Tuning a minibinder against VAC14

The target is a portion of a VAC14 homolog from Pentapetalae, a large group of flowering plants. The binding site is a mostly helical surface, with hydrophobic side chains flanked by polar and charged ones.

The target's sequence is: MADALSVIPASVLRTISDKLYEKRKNAAIEVEGIVKQLAAAGDHEKISAVIKLLTMEFTSSPQANHRKGGLIGLAAATVGLTSEAAQHLEQIVPPVINSFSDQDSRVRYSACEALYNIAKVRM

The binder has 68 residues, forming an acidic tail and two helices, and starts as: DDDDDDDDEEDEEEEKRIRRQMRRILRQFYENLMRGLESAESSGVSPSTAKALKSIAKQVKEILKKLQ

Every structure and binding outcome here is computed, and none has been measured. Each step swaps one or two binder residues and compares the variant with the baseline, the best design so far.

Binder Ala52, on the second helix, rests against the target's Glu90. Is A52T predicted to bind more weakly than the starting design, or more strongly? More weakly, the prediction says. The variant has no reliable placement on the target. Threonine branches near the backbone, which may crowd this spot or unsettle the helix.

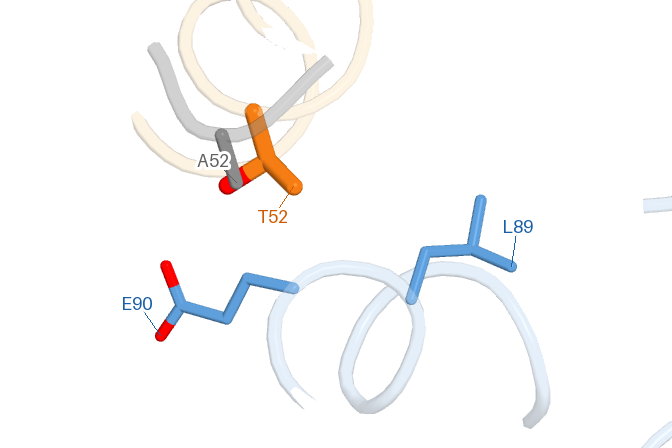
A52T near the target's Leu89 and Glu90, with the old side chain gray, the new one orange and target residues blue. Each close-up shows one of several predicted models, with close polar atoms joined by dashes; the text follows the consensus of the predictions, so the two can differ.

On the first helix, binder Met22 nestles against the target's Phe100, Arg108 and Cys112, while Ile56, on the second, meets its Leu89 and Val93. Would M22K+I56V be preferred over the baseline? No, the baseline is predicted to bind better, and the variant's position is uncertain. Lysine could bring positive charge beside Arg108 and valine offers less hydrophobic surface, so either might be responsible.

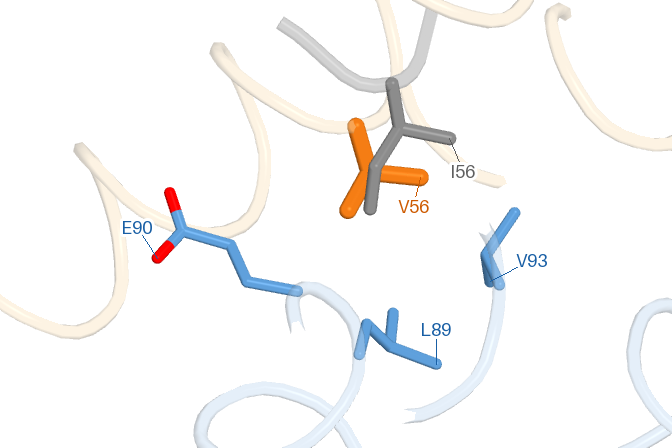
I56V beside the target's Leu89, Glu90 and Val93.

Binder Thr49 and Val60, both on the second helix, touch the target's Ala86 and Ile97 respectively. Is T49M+V60F expected to be a stronger binder? No, it is predicted to be weaker, with no dependable binding arrangement. Both swaps add bulk, which might hold the helix off the surface.

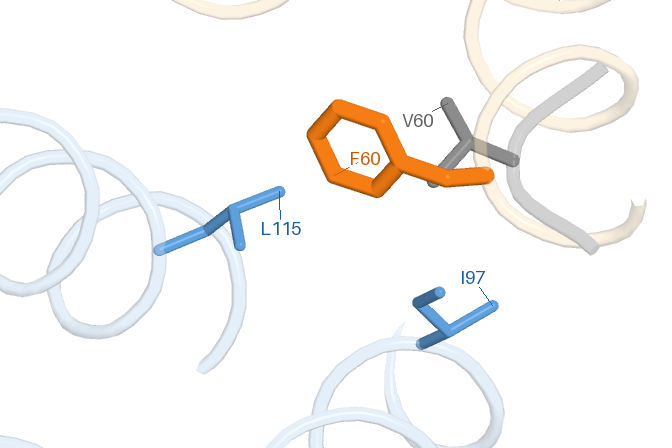
V60F with the target's Ile97 and Leu115.

Would A52Y, replacing the binder alanine that lies against the target's Glu90, weaken predicted binding or strengthen it? Weaken it, most likely. Again the modelled complex is uncertain. With both threonine and tyrosine losing, position 52 seems to have little room beyond a methyl group.

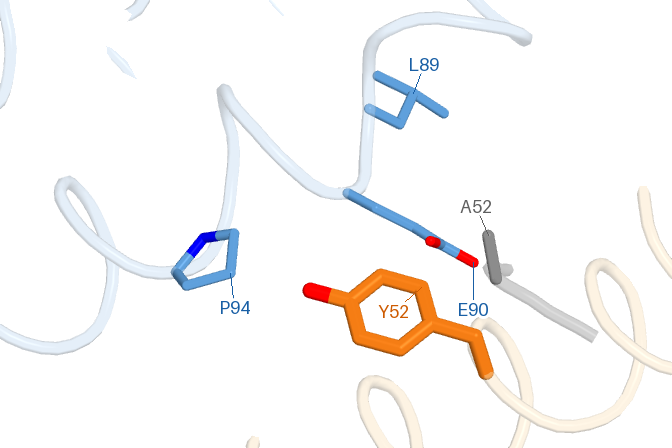
A52Y near the target's Leu89, Glu90 and Pro94.

Binder Ile18, on the first helix, grazes the target's Ser105 and Arg108, and Gln59, on the second, leans on its Ile97. Would I18H+Q59F be favored? No, the baseline has the better predicted binding. The variant finds no convincing fit, so contacts cannot tell us which new ring is unwelcome.

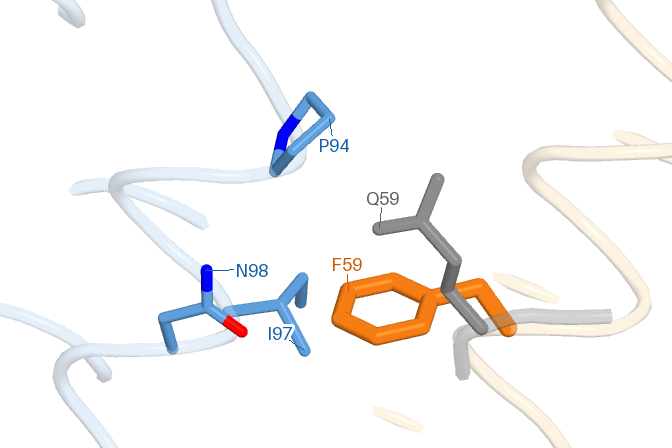
Q59F alongside the target's Pro94, Ile97 and Asn98.

Glu10, in the binder's tail, has no lasting contact with the target. Is E10I modelled as a stronger binder? Yes, it is predicted to be stronger, and it becomes the baseline. Ile10 settles against the target's Ser105 and Arg106. A hydrophobic side chain plausibly gains more from covering this surface than a glutamate, which is comfortable in water.

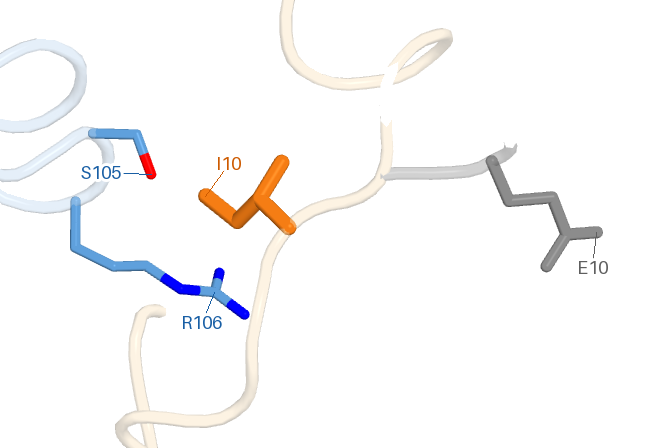
E10I by the target's Ser105 and Arg106, with the old binder overlaid on the new pose.

At the tail's tip, binder Asp1 makes no regular contact. Glu15, on the first helix, forms a salt bridge with the target's Arg108 and a hydrogen bond to its Ser105. Is D1F+E15D expected to bind more weakly or more strongly? More weakly, by the prediction. Phe1 finds no partner, and Asp15 keeps the salt bridge but loses the hydrogen bond. Aspartate's shorter reach may matter, though the tail swap could contribute too.

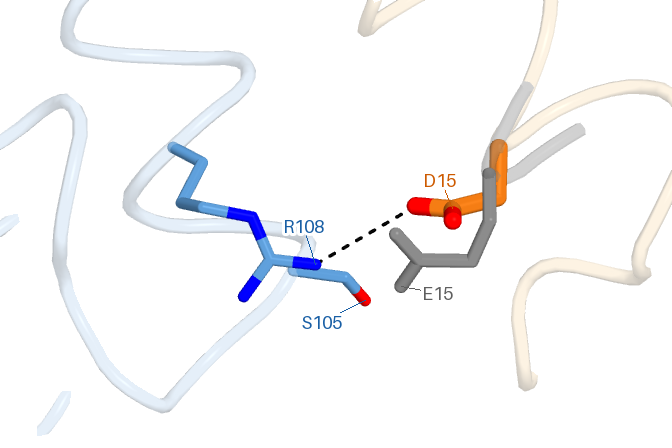
E15D with the target's Ser105 and Arg108.

Would E15Y, replacing that same link to the target's Ser105 and Arg108, be preferred? No, the baseline is predicted to bind far better, and the variant cannot be placed with confidence. Tyrosine is bulky and has no negative charge to offer the arginine. Both variants suggest that glutamate's combination of charge and length suits this position.

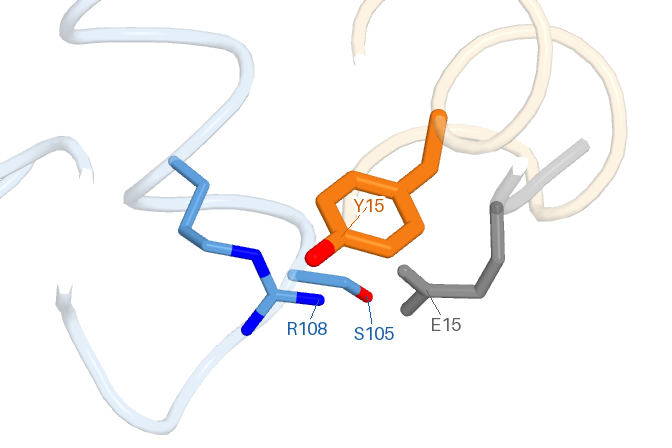
E15Y near the target's Ser105 and Arg108, with the variant overlaid on the earlier design's pose.

Binder Ile63, late in the second helix, lies against the target's Ile97. Is I63Q expected to be a stronger binder? Yes, far stronger in the prediction, and it is carried forward alongside E10I. Gln63 still touches Ile97, and now hydrogen bonds to that residue's backbone and to the target's Ser101. Its amide probably satisfies polar groups at the edge of the hydrophobic patch, which isoleucine cannot do.

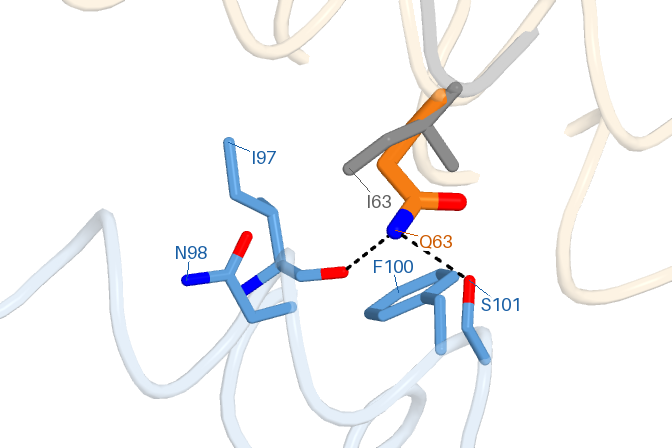
I63Q among the target's Ile97, Asn98, Phe100 and Ser101.

Asp5, in the binder's tail, forms salt bridges with the target's Arg24 and Lys68. Is D5E predicted to bind more weakly or more strongly? Probably neither, so the baseline stays. Glu5 pairs with Arg24 but no longer with Lys68, suggesting that the tail's exact pairings matter little.

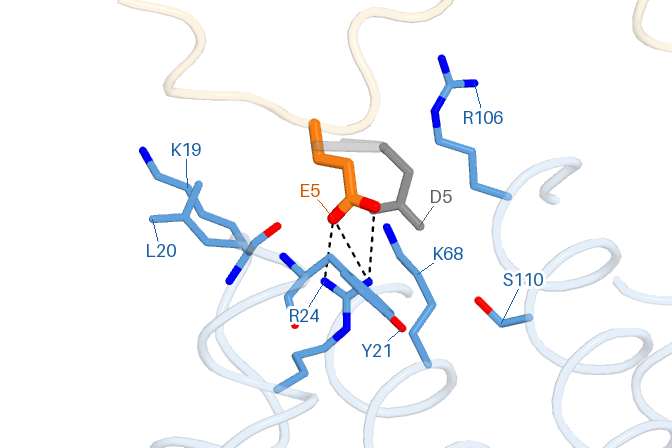
D5E with nearby target residues, including Arg24, Lys68 and Arg106.

Would V60F on its own, replacing the binder valine beside the target's Ile97, be preferred? No, its predicted binding is far worse, with no trustworthy fit. This swap appeared earlier with T49M, and here it is enough alone to do harm. The phenyl ring is probably too large for the space.

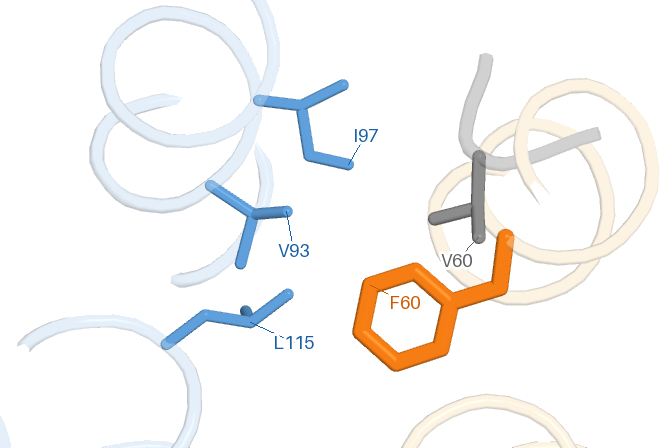
V60F near the target's Val93, Ile97 and Leu115.

Binder Gln63 hydrogen bonds to the target's Ile97 backbone and Ser101, and nearby Lys66 just brushes Ser101. Is Q63Y+K66N modelled as a stronger binder? No, it is predicted to be far weaker. Tyr63 sits against the target's Ile97 and Phe100 without those hydrogen bonds, and Asn66 holds no contact. The binder's first helix gains contacts, while its Gln59 and Val60 lose touch with the target's Pro94 and Ile97. Losing the glutamine's bonds is a likely cause, although K66N is not tested separately.

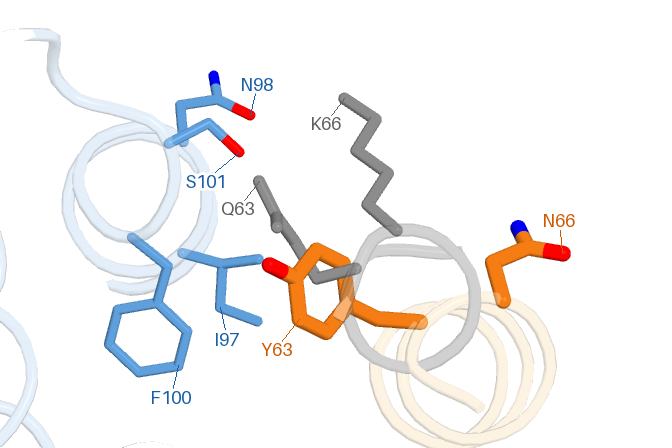
Q63Y+K66N with the target's Ile97, Asn98, Phe100 and Ser101.

Asp6, in the binder's tail, only skims the target's Lys19 and Asn65. Would D6E weaken computed binding or strengthen it? Probably neither, and the baseline is unchanged. Glu6 keeps the charge and has no persistent contact, so little seems to be at stake.

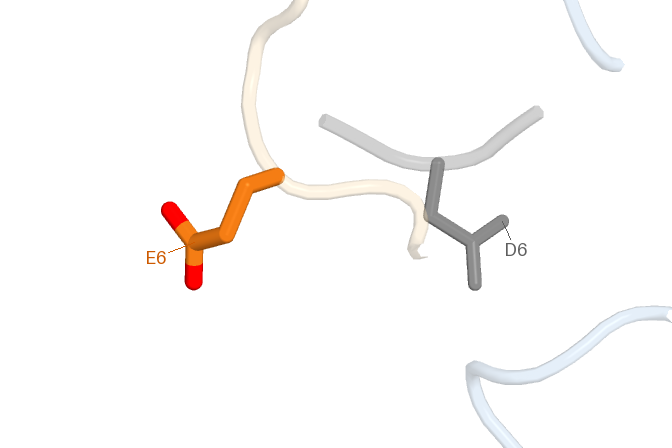
D6E, with the old binder overlaid on the new pose and no target residue close enough to draw.

Binder Glu9, also in the tail, has no regular partner on the target. Would E9M be favored? No, neither design is predicted to bind better, so Glu9 stays. Unlike its neighbor Ile10, Met9 finds nothing to settle on. Added hydrophobicity apparently needs a surface within reach.

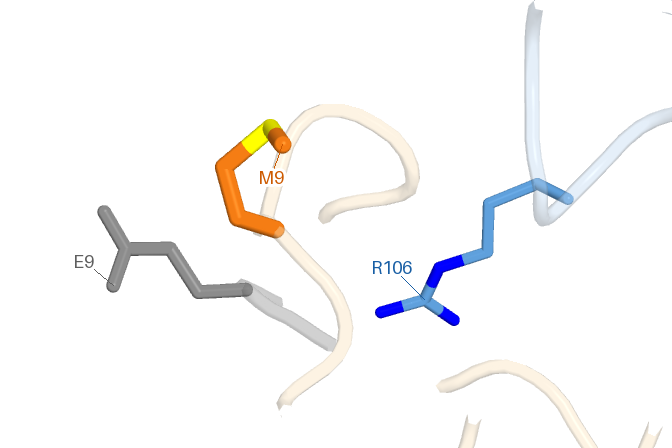
E9M near the target's Arg106.

On the first helix, binder Ile25 touches the target's Leu115 and Tyr116, while Gly36 makes no lasting contact. Is I25V+G36M expected to be a stronger binder? Yes, it is predicted to be stronger, and both swaps join the baseline. Val25 keeps those neighbors and also meets the target's Cys112, Met36 reaches its Met123, and binder Asn32 hydrogen bonds to the backbone of its Ala119. Valine may let the helix sit closer, and methionine may extend the hydrophobic contact and steady the helix, but the credit cannot be divided.

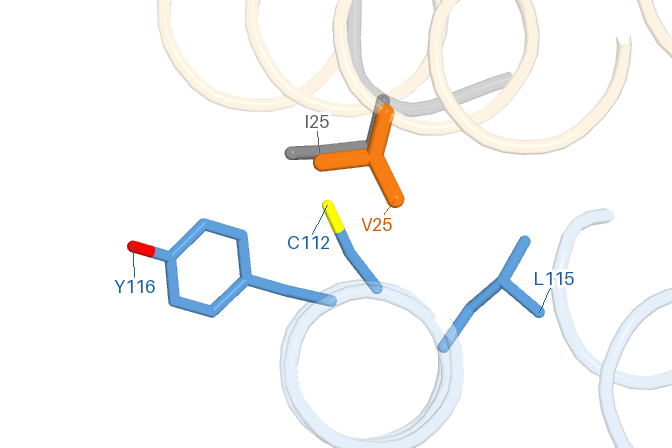
I25V against the target's Cys112, Leu115 and Tyr116.

Binder Ile56 rests on the target's Leu89 and Val93. Is I56L predicted to bind more weakly or more strongly? Probably about the same, so isoleucine stays. Leu56 adds contact with the target's Glu90 and Pro94, and binder Phe29 reaches the target's Ile118, but binder Gln59 loses Pro94. The gains and the loss may offset each other.

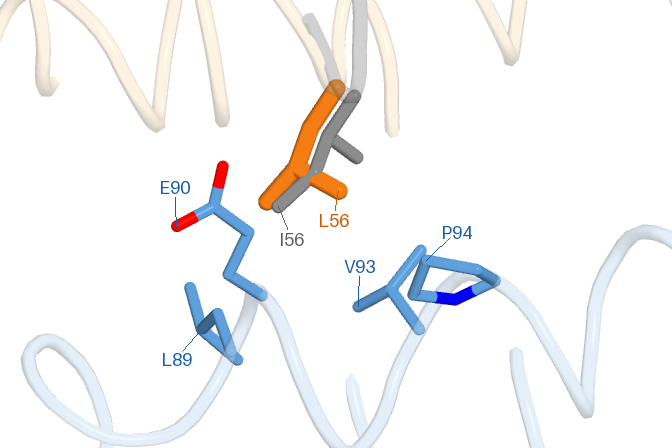
I56L among the target's Leu89, Glu90, Val93 and Pro94.

In the current baseline, binder Asp6 holds no steady contact. Would D6G be preferred? No, predicted binding is about equal, and the swap is not kept. The Gly6 backbone hydrogen bonds to the target's Arg106, but a more flexible tail may cost whatever that bond gains.

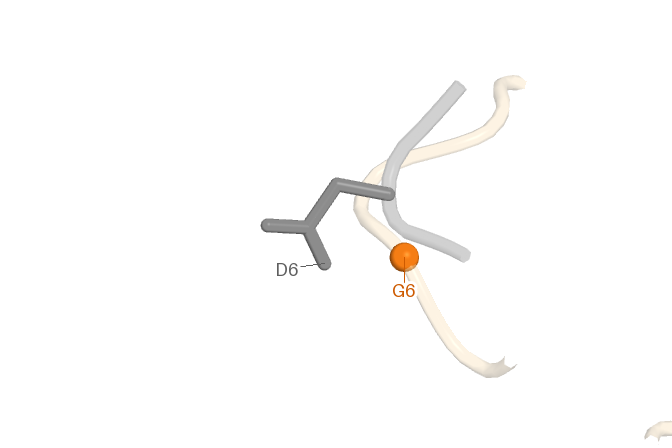
D6G, with no target residue close enough to draw.

The best design overall carries E10I+I25V+G36M+I63Q. It is predicted to bind far better than the starting design, with a confidently modelled interface.

Its sequence is: DDDDDDDDEIDEEEEKRIRRQMRRVLRQFYENLMRMLESAESSGVSPSTAKALKSIAKQVKEQLKKLQ

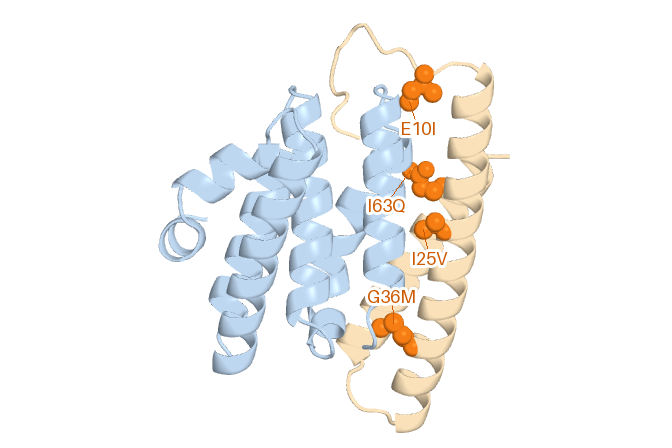
The whole final complex, with the target pale blue, the binder pale orange and side chains that differ from the start as orange spheres.

For this target, the predictions favor a hydrophobic center with well-placed polar groups at its edges. Binder Met22, Val25, Leu26 and Phe29 cover the target's Val93, Phe100, Cys112, Leu115, Tyr116 and Ala119, while isoleucine or leucine at binder position 56 covers its Leu89 and Val93. Hydrophobic side chains extend the interface at binder position 10, by the target's Ser105, and at 36, by its Met123, though Met36 is only tested together with Val25.

At the edges, the predictions favor glutamate at binder position 15, facing the target's Arg108, and glutamine at 63, bonding to its Ile97 backbone and Ser101. They argue against enlarging binder Ala52, putting phenylalanine at 60 or giving up either polar anchor for tyrosine. The tail swaps tried at positions 5, 6 and 9 make little predicted difference.